The target is the Peptidase A2 domain-containing protein.

Target sequence: MDILKRFEVSYYPSGREVVELVFCFDSGSPYTFIKQTSALRVGKLFELAEPAPFGGLGGGNFGSKKIIHLYVKLLEFWCSQVAYVVEDNILEKDYDVLAGHNFMQIYGIKLLPHEGDIEIDEVRLRLAQRIRYEV

Starting minibinder sequence: NIFEKVEKEIKEILKKYGIKVDYLFIDEDGYVYIGSDDDIEDVVFERLNDKDKYLVIVPNHEDYEKIFAIIDKDGELLGEKLFKRER

Backbone model:
């Protein structure tokens, strides 16, 4: 059973011009994907020099030619995330973003399948904020 | 150091956009560490999926709302995009 959660999202590190998106948490995907229509509500897309290939989310192969860089509000922090933009039909209709394992691990997001919910490890989340400024 | 060319190119990109760094280091796992006397909270580094390519994002630049650069493992700039502020 997939866990769906709403998060505030912004194109800007300050968190202005907030958009609410529905995130689906899937521990099986290493990468984060976002529907093109949802990404365009957030901000501008960056076109990759060559398409990034991926294994099928339903068994077929697909590619992504664009990424978006955005911020997701986790507790009190606007957390940086890069998401691969895909055509809307690649993802299910009831969510905007398929959250990847790397996103969850970096920011200390733990799945609680029994409750249909998530838990955020605040210590790990705070450490993720500091990695960018230290060796 | 297998990342020496990438480290050099990242430093050149940051310098081109006026971002002063005291040090930049990529460890053996590919994680980028950057240090400055200034609080450089906004520079983002990502290793793209199954390619040896590195994404550099400057999202809080005084002249641009975001700057993207993509670099290969040999330190070659593959692409660059500057998004102008609309204000």

None of these binders was made or assayed; all structures and effects on binding are predictions.

## Design 1: position 66

The swap p.Lys66Ser ranked far lower than the starting binder, which served as the first template. From strand 5, the lysine had packed against target Tyr11 and hydrogen-bonded to the backbones of Tyr11 and His69, as well as to the His69 side chain. With serine, the complex could not be modelled reliably. Serine is probably too short to bridge these partners.

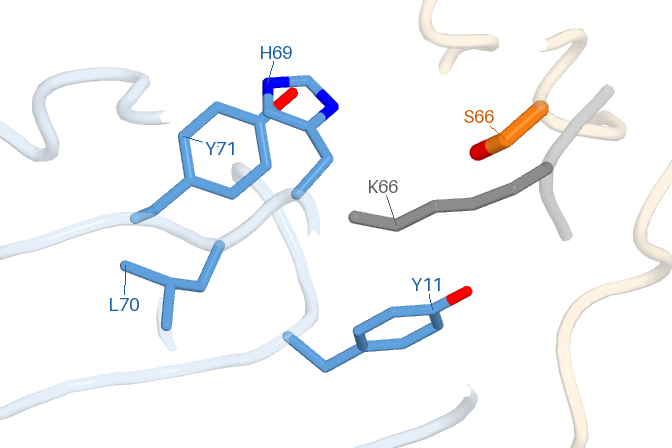
The p.Lys66Ser swap near target Tyr11, His69, Leu70 and Tyr71, with the old side chain gray, the new one orange and target residues blue. These views use one predicted model apiece and draw its polar contacts as dashes; some don't hold up in repeat predictions, and the text doesn't count them.

## Design 2: position 65

For p.Glu65Leu, the predicted effect was strongly negative. The strand 5 glutamate had formed a hydrogen bond with target Tyr12 and a salt bridge with target Lys44. A leucine side chain can form neither, which may explain why no dependable binding arrangement emerged.

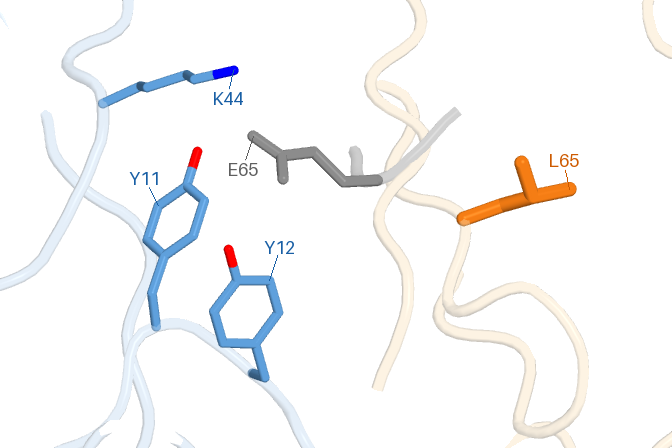
The p.Glu65Leu variant laid onto the earlier design's pose, beside target Tyr11, Tyr12 and Lys44.

## Design 3: position 59

With p.Pro59Val, the binder ranked higher and became the template. In strand 4, proline had rested against target His69, whereas valine leaned on target Pro13. Valine favors strand geometry and offers a nonpolar surface to a proline ring, either of which may have helped. Elsewhere, binder Tyr31 gained contact with target Arg132, while binder Glu86 lost its salt bridge to target Lys44.

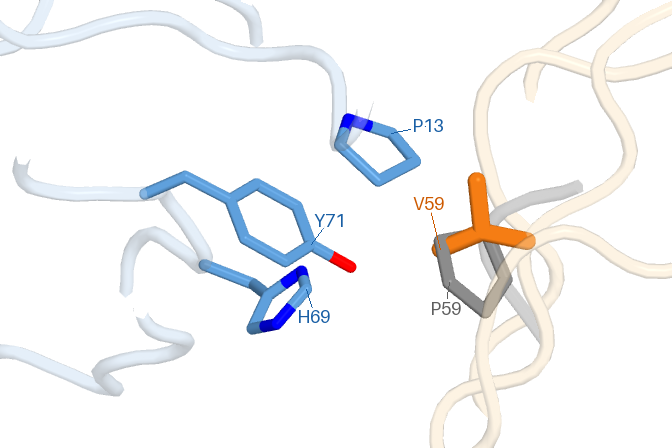
The p.Pro59Val swap with target Pro13, His69 and Tyr71.

## Design 4: position 68

The swap p.Phe68Asn made the design much less likely to bind, by the model. The phenylalanine ring on strand 5 had lain against target Phe46, Ile67 and His69, and with asparagine there was no trustworthy placement of the binder. A small polar amide presumably could not cover this largely nonpolar patch.

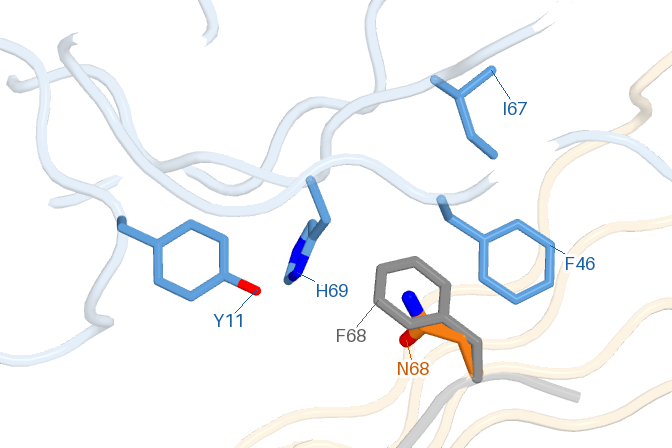
The p.Phe68Asn swap among target Tyr11, Phe46, Ile67 and His69.

## Design 5: position 70

The design carrying p.Ile70Glu was superior by the score and took over as the template. Isoleucine, on strand 5, had packed only on target Phe46. Glutamate kept that contact, extended to target Leu48 and Ala49, and hydrogen-bonded to the Ala49 backbone. It seemed to suit this loop because its carbon stem could pack while its tip accepted a hydrogen bond. Binder Leu55 also gained contact with target Phe46, although binder Tyr31 left target Arg132.

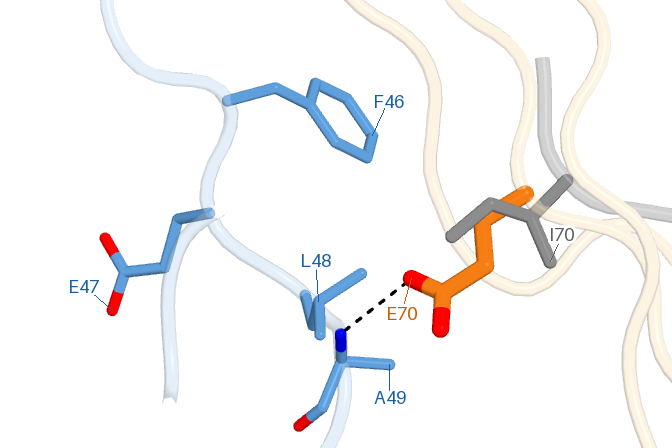
The p.Ile70Glu swap alongside target Phe46, Glu47, Leu48 and Ala49.

## Design 6: position 79

With p.Gly79Gln, the design ranked about level with the template, which was retained. The strand 6 glycine had only grazed target Phe46; glutamine packed against it and hydrogen-bonded to the backbone of target Glu47. Binder Lys84 also gained a backbone hydrogen bond to target Lys44. However, binder Asn49 lost its links to target Tyr31 and Pro53, so gains and losses may have cancelled.

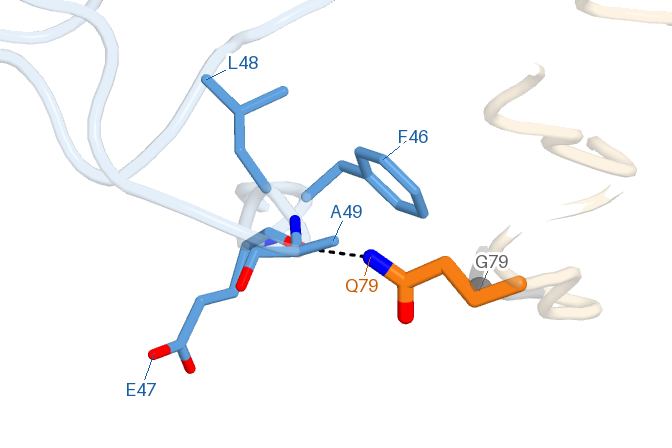
The p.Gly79Gln swap next to target Phe46, Glu47, Leu48 and Ala49.

## Design 7: positions 41, 55 and 70

The combination p.Glu41Ile + p.Leu55Met + p.Glu70Arg was far inferior by the score. Ile41, on strand 3, still met target Pro13 but lacked the earlier backbone hydrogen bond to target Tyr133. Met55, on strand 4, kept none of leucine's packing on target Phe46, Ile67 and Val82. Arg70 merely brushed target Ala49, giving up the glutamate's packing and hydrogen bond.

The binder shifted, bringing its Ile2 and Phe3 against the target's C-terminal end and separating its Asn49 from target Tyr31 and Pro53. Lost packing was a plausible cause, but no single swap could be blamed.

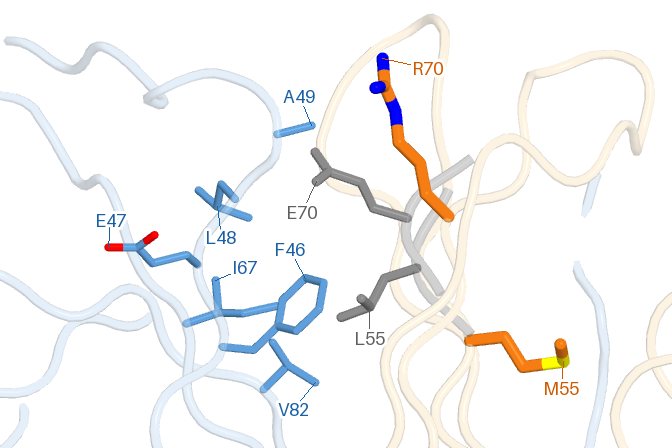
The p.Glu70Arg and p.Leu55Met swaps with target Phe46, Glu47, Leu48, Ala49, Ile67 and Val82.

## Design 8: positions 34, 41 and 42

Together, p.Ile34Leu + p.Glu41Phe + p.Asp42Glu had a positive predicted effect, and all three entered the template. On strand 2, Leu34 lost isoleucine's faint contact with target Arg132 and Tyr133. On strand 3, Phe41 had no lasting partner, where glutamate had met target Pro13 and Tyr133, while Glu42 preserved aspartate's hydrogen bond to target Tyr71.

The new contacts arose elsewhere: binder His61 packed on target Pro13, and binder Tyr64 hydrogen-bonded to target Ser14. Binder Asn49 lost a backbone hydrogen bond to target Tyr31 and its packing on target Tyr84. The benefit may have been indirect and could not be assigned to one swap.

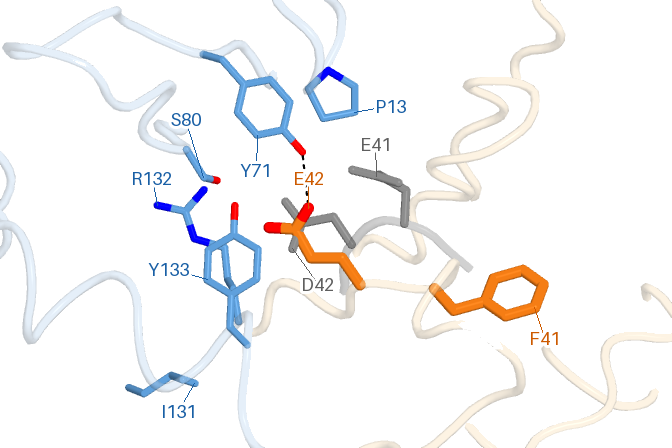
The p.Asp42Glu and p.Glu41Phe swaps with target Pro13, Tyr71, Ser80, Ile131, Arg132 and Tyr133.

## Design 9: position 79

On the updated template, p.Gly79Gln had a roughly neutral predicted effect and was not kept. Glutamine again packed on target Phe46, which glycine had hardly reached, and bonded to the target Glu47 backbone. This time no losses appeared elsewhere, suggesting that these added contacts were simply worth little.

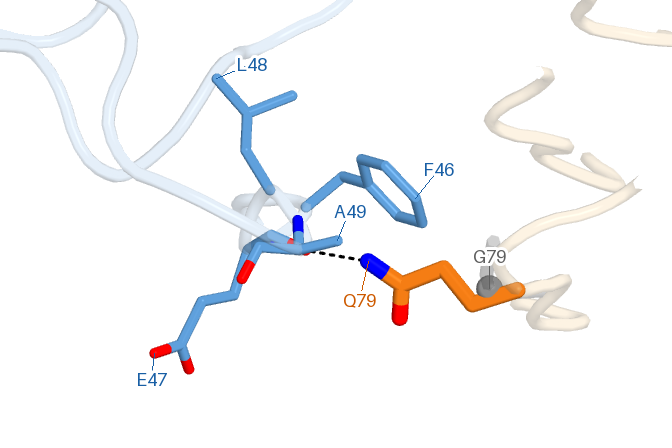
The p.Gly79Gln swap with target Phe46, Glu47, Leu48 and Ala49.

## Design 10: positions 46, 68 and 70

The design with p.Glu46Gln + p.Phe68Leu + p.Glu70Ala ranked lower. Gln46, on strand 3, packed on target Val82 just as glutamate had. Leu68 and Ala70 both kept contact with target Phe46, but the former no longer reached target Ile67 and His69, and the latter gave up target Leu48 and Ala49, including the hydrogen bond. Binder Val44 also left target His69, while binder Phe83 gained target Leu45. The smaller side chains probably covered too little surface, although their effects were not separated.

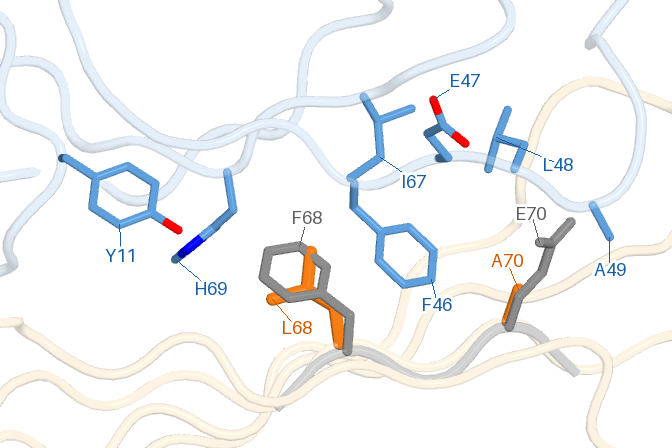
The p.Phe68Leu and p.Glu70Ala swaps with target Tyr11, Phe46, Glu47, Leu48, Ala49, Ile67 and His69.

## Design 11: position 84

By the model, p.Lys84Arg left the binder far less likely to bind. Neither side chain at this loop position contacted the target consistently. Even so, the binder moved: its Leu48 came off target Tyr84, and its Asn49 off target Tyr31 and Phe54. Local contacts did not explain why such a conservative swap had this effect.

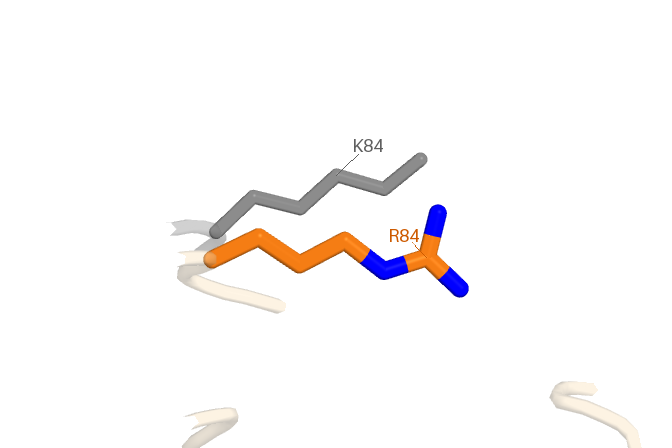
The p.Lys84Arg swap, with no target residue close enough to be drawn.

## Design 12: positions 48, 68 and 70

The predicted effect of p.Leu48Phe + p.Phe68Tyr + p.Glu70Tyr was sharply negative. In a binder loop, Phe48 added target Leu48 and Ile67 to leucine's contact with target Tyr84. Tyr68 kept the phenylalanine's partners, and binder Glu86 gained contact with target Lys44. Tyr70 retained the glutamate's packing but not its hydrogen bond to the target Ala49 backbone. That loss, or crowding by larger side chains, may have mattered, but the contacts did not account for so large a drop.

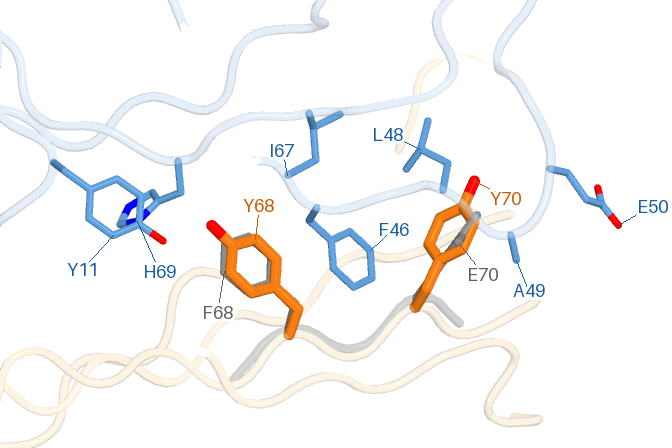
The p.Glu70Tyr and p.Phe68Tyr swaps with target Tyr11, Phe46, Leu48, Ala49, Glu50, Ile67 and His69.

## Design 13: position 53

The p.Lys53His design was comparable to the template by the score and was not adopted. This loop lysine had formed a salt bridge with target Glu50 in the starting binder, but by now scarcely reached it. Histidine made no stable contact, so there was apparently little to lose.

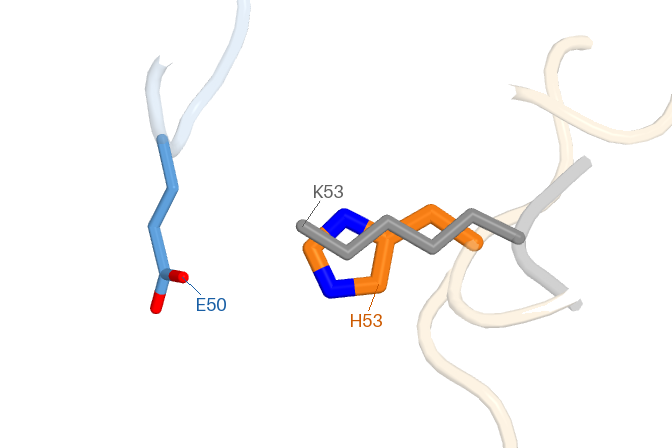
The p.Lys53His swap near target Glu50.

## Design 14: position 64

After p.Tyr64Gln, the binder was about as likely to bind, by the model, and the template stood. The strand 5 tyrosine had spanned target Tyr12, Pro13, Ser14 and Arg16, with a hydrogen bond to Ser14. Glutamine kept only the packing on Tyr12 and Pro13. The other contacts therefore seemed dispensable, which cast doubt on the Ser14 bond as the reason for design 8's gain.

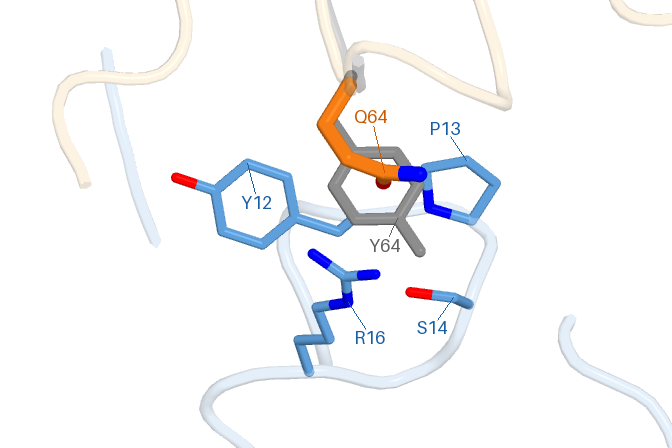
The p.Tyr64Gln swap beside target Tyr12, Pro13, Ser14 and Arg16.

## Design 15: positions 33, 49 and 80

The set p.Tyr33His + p.Asn49Trp + p.Glu80Tyr was inferior by the score. His33, on strand 2, lost a marginal contact with target Glu134, and Tyr80, on strand 6, skimmed target Phe46 as glutamate had. In the loop, Trp49 kept asparagine's partners, target Tyr31, Phe54 and Tyr84, while adding packing on Ala52, Pro53 and Tyr84 and a backbone hydrogen bond to Tyr31.

The binder also shifted. Its Glu65 recovered its bonds to target Tyr12 and Lys44, but its Leu48, His61 and Tyr64 parted from target Tyr84, Pro13 and Tyr12, respectively. The bulky indole may have gained contacts at the expense of overall fit, though it was never tried alone.

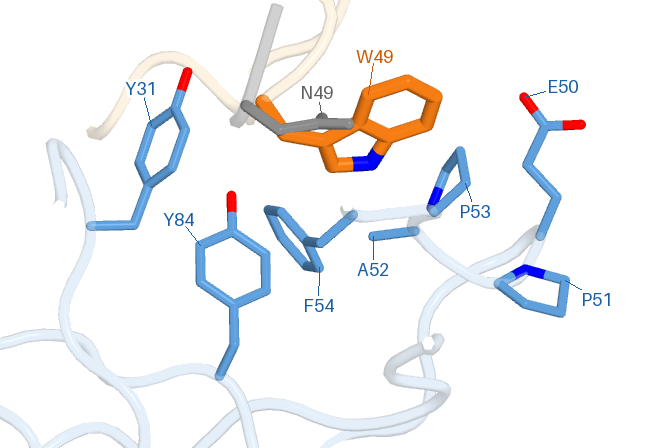
The p.Asn49Trp swap with target Tyr31, Glu50, Pro51, Ala52, Pro53, Phe54 and Tyr84.

## Design 16: position 84

The swap p.Lys84Leu ranked roughly even with the template and was not carried forward. Lysine had no consistent partner, and leucine only glanced off target Lys44. Positive charge thus appeared unnecessary here, and the earlier result with arginine remained unexplained.

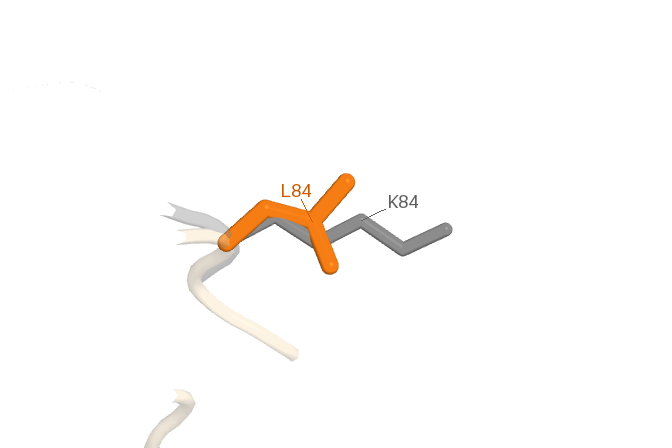
The p.Lys84Leu swap, with no target residue near enough to be shown.

## The final binder and the target's preferences

Design 8 was the best overall, carrying p.Ile34Leu + p.Glu41Phe + p.Asp42Glu + p.Pro59Val + p.Ile70Glu. It ranked far higher than the starting binder, and its interface was predicted with confidence.

Final sequence: NIFEKVEKEIKEILKKYGIKVDYLFIDEDGYVYLGSDDDIFEVVFERLNDKDKYLVIVVNHEDYEKIFAEIDKDGELLGEKLFKRER

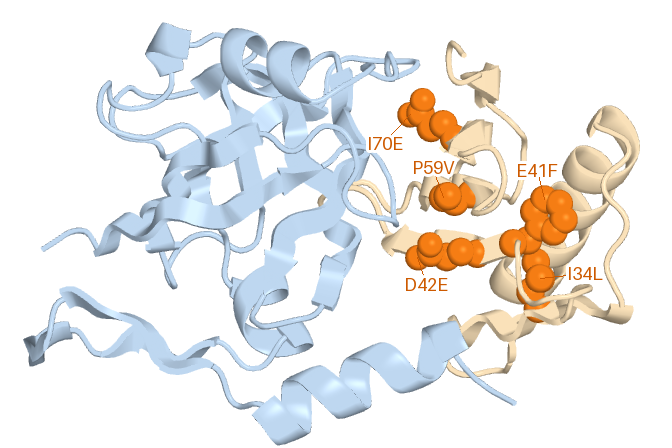
The whole final complex, with the target pale blue, the binder pale orange and side chains that differ from the start as orange spheres.

The predictions favored nonpolar cover over target Phe46, Ile67, His69 and Val82, supplied by binder Phe68 and Leu55 and flanked by Val44, Ile57 and Phe83. Single swaps supported a long hydrogen-bond donor at binder position 66, lysine, reaching target Tyr11 and His69; glutamate at 70, packing on the target loop and bonding to its Ala49 backbone; and valine at 59, against target Pro13. Glutamate at 65 was strongly preferred over leucine in the starting binder, although its bonds were absent from the final interface. At the edge, binder Leu48 and Asn49 met target Tyr84, Tyr31 and Phe54, and several lower-ranking designs disturbed these contacts.

The predictions disfavored small polar replacements at binder positions 66 and 68, leucine at 65 and, for unclear reasons, arginine at 84. Combinations that replaced Glu70 or enlarged residues 48 or 49 also fared poorly, although individual blame was uncertain. Positions 53, 64 and 79 tolerated the swaps tried. Overall, the model favored keeping the central packing and well-placed hydrogen bonds over simply adding contacts.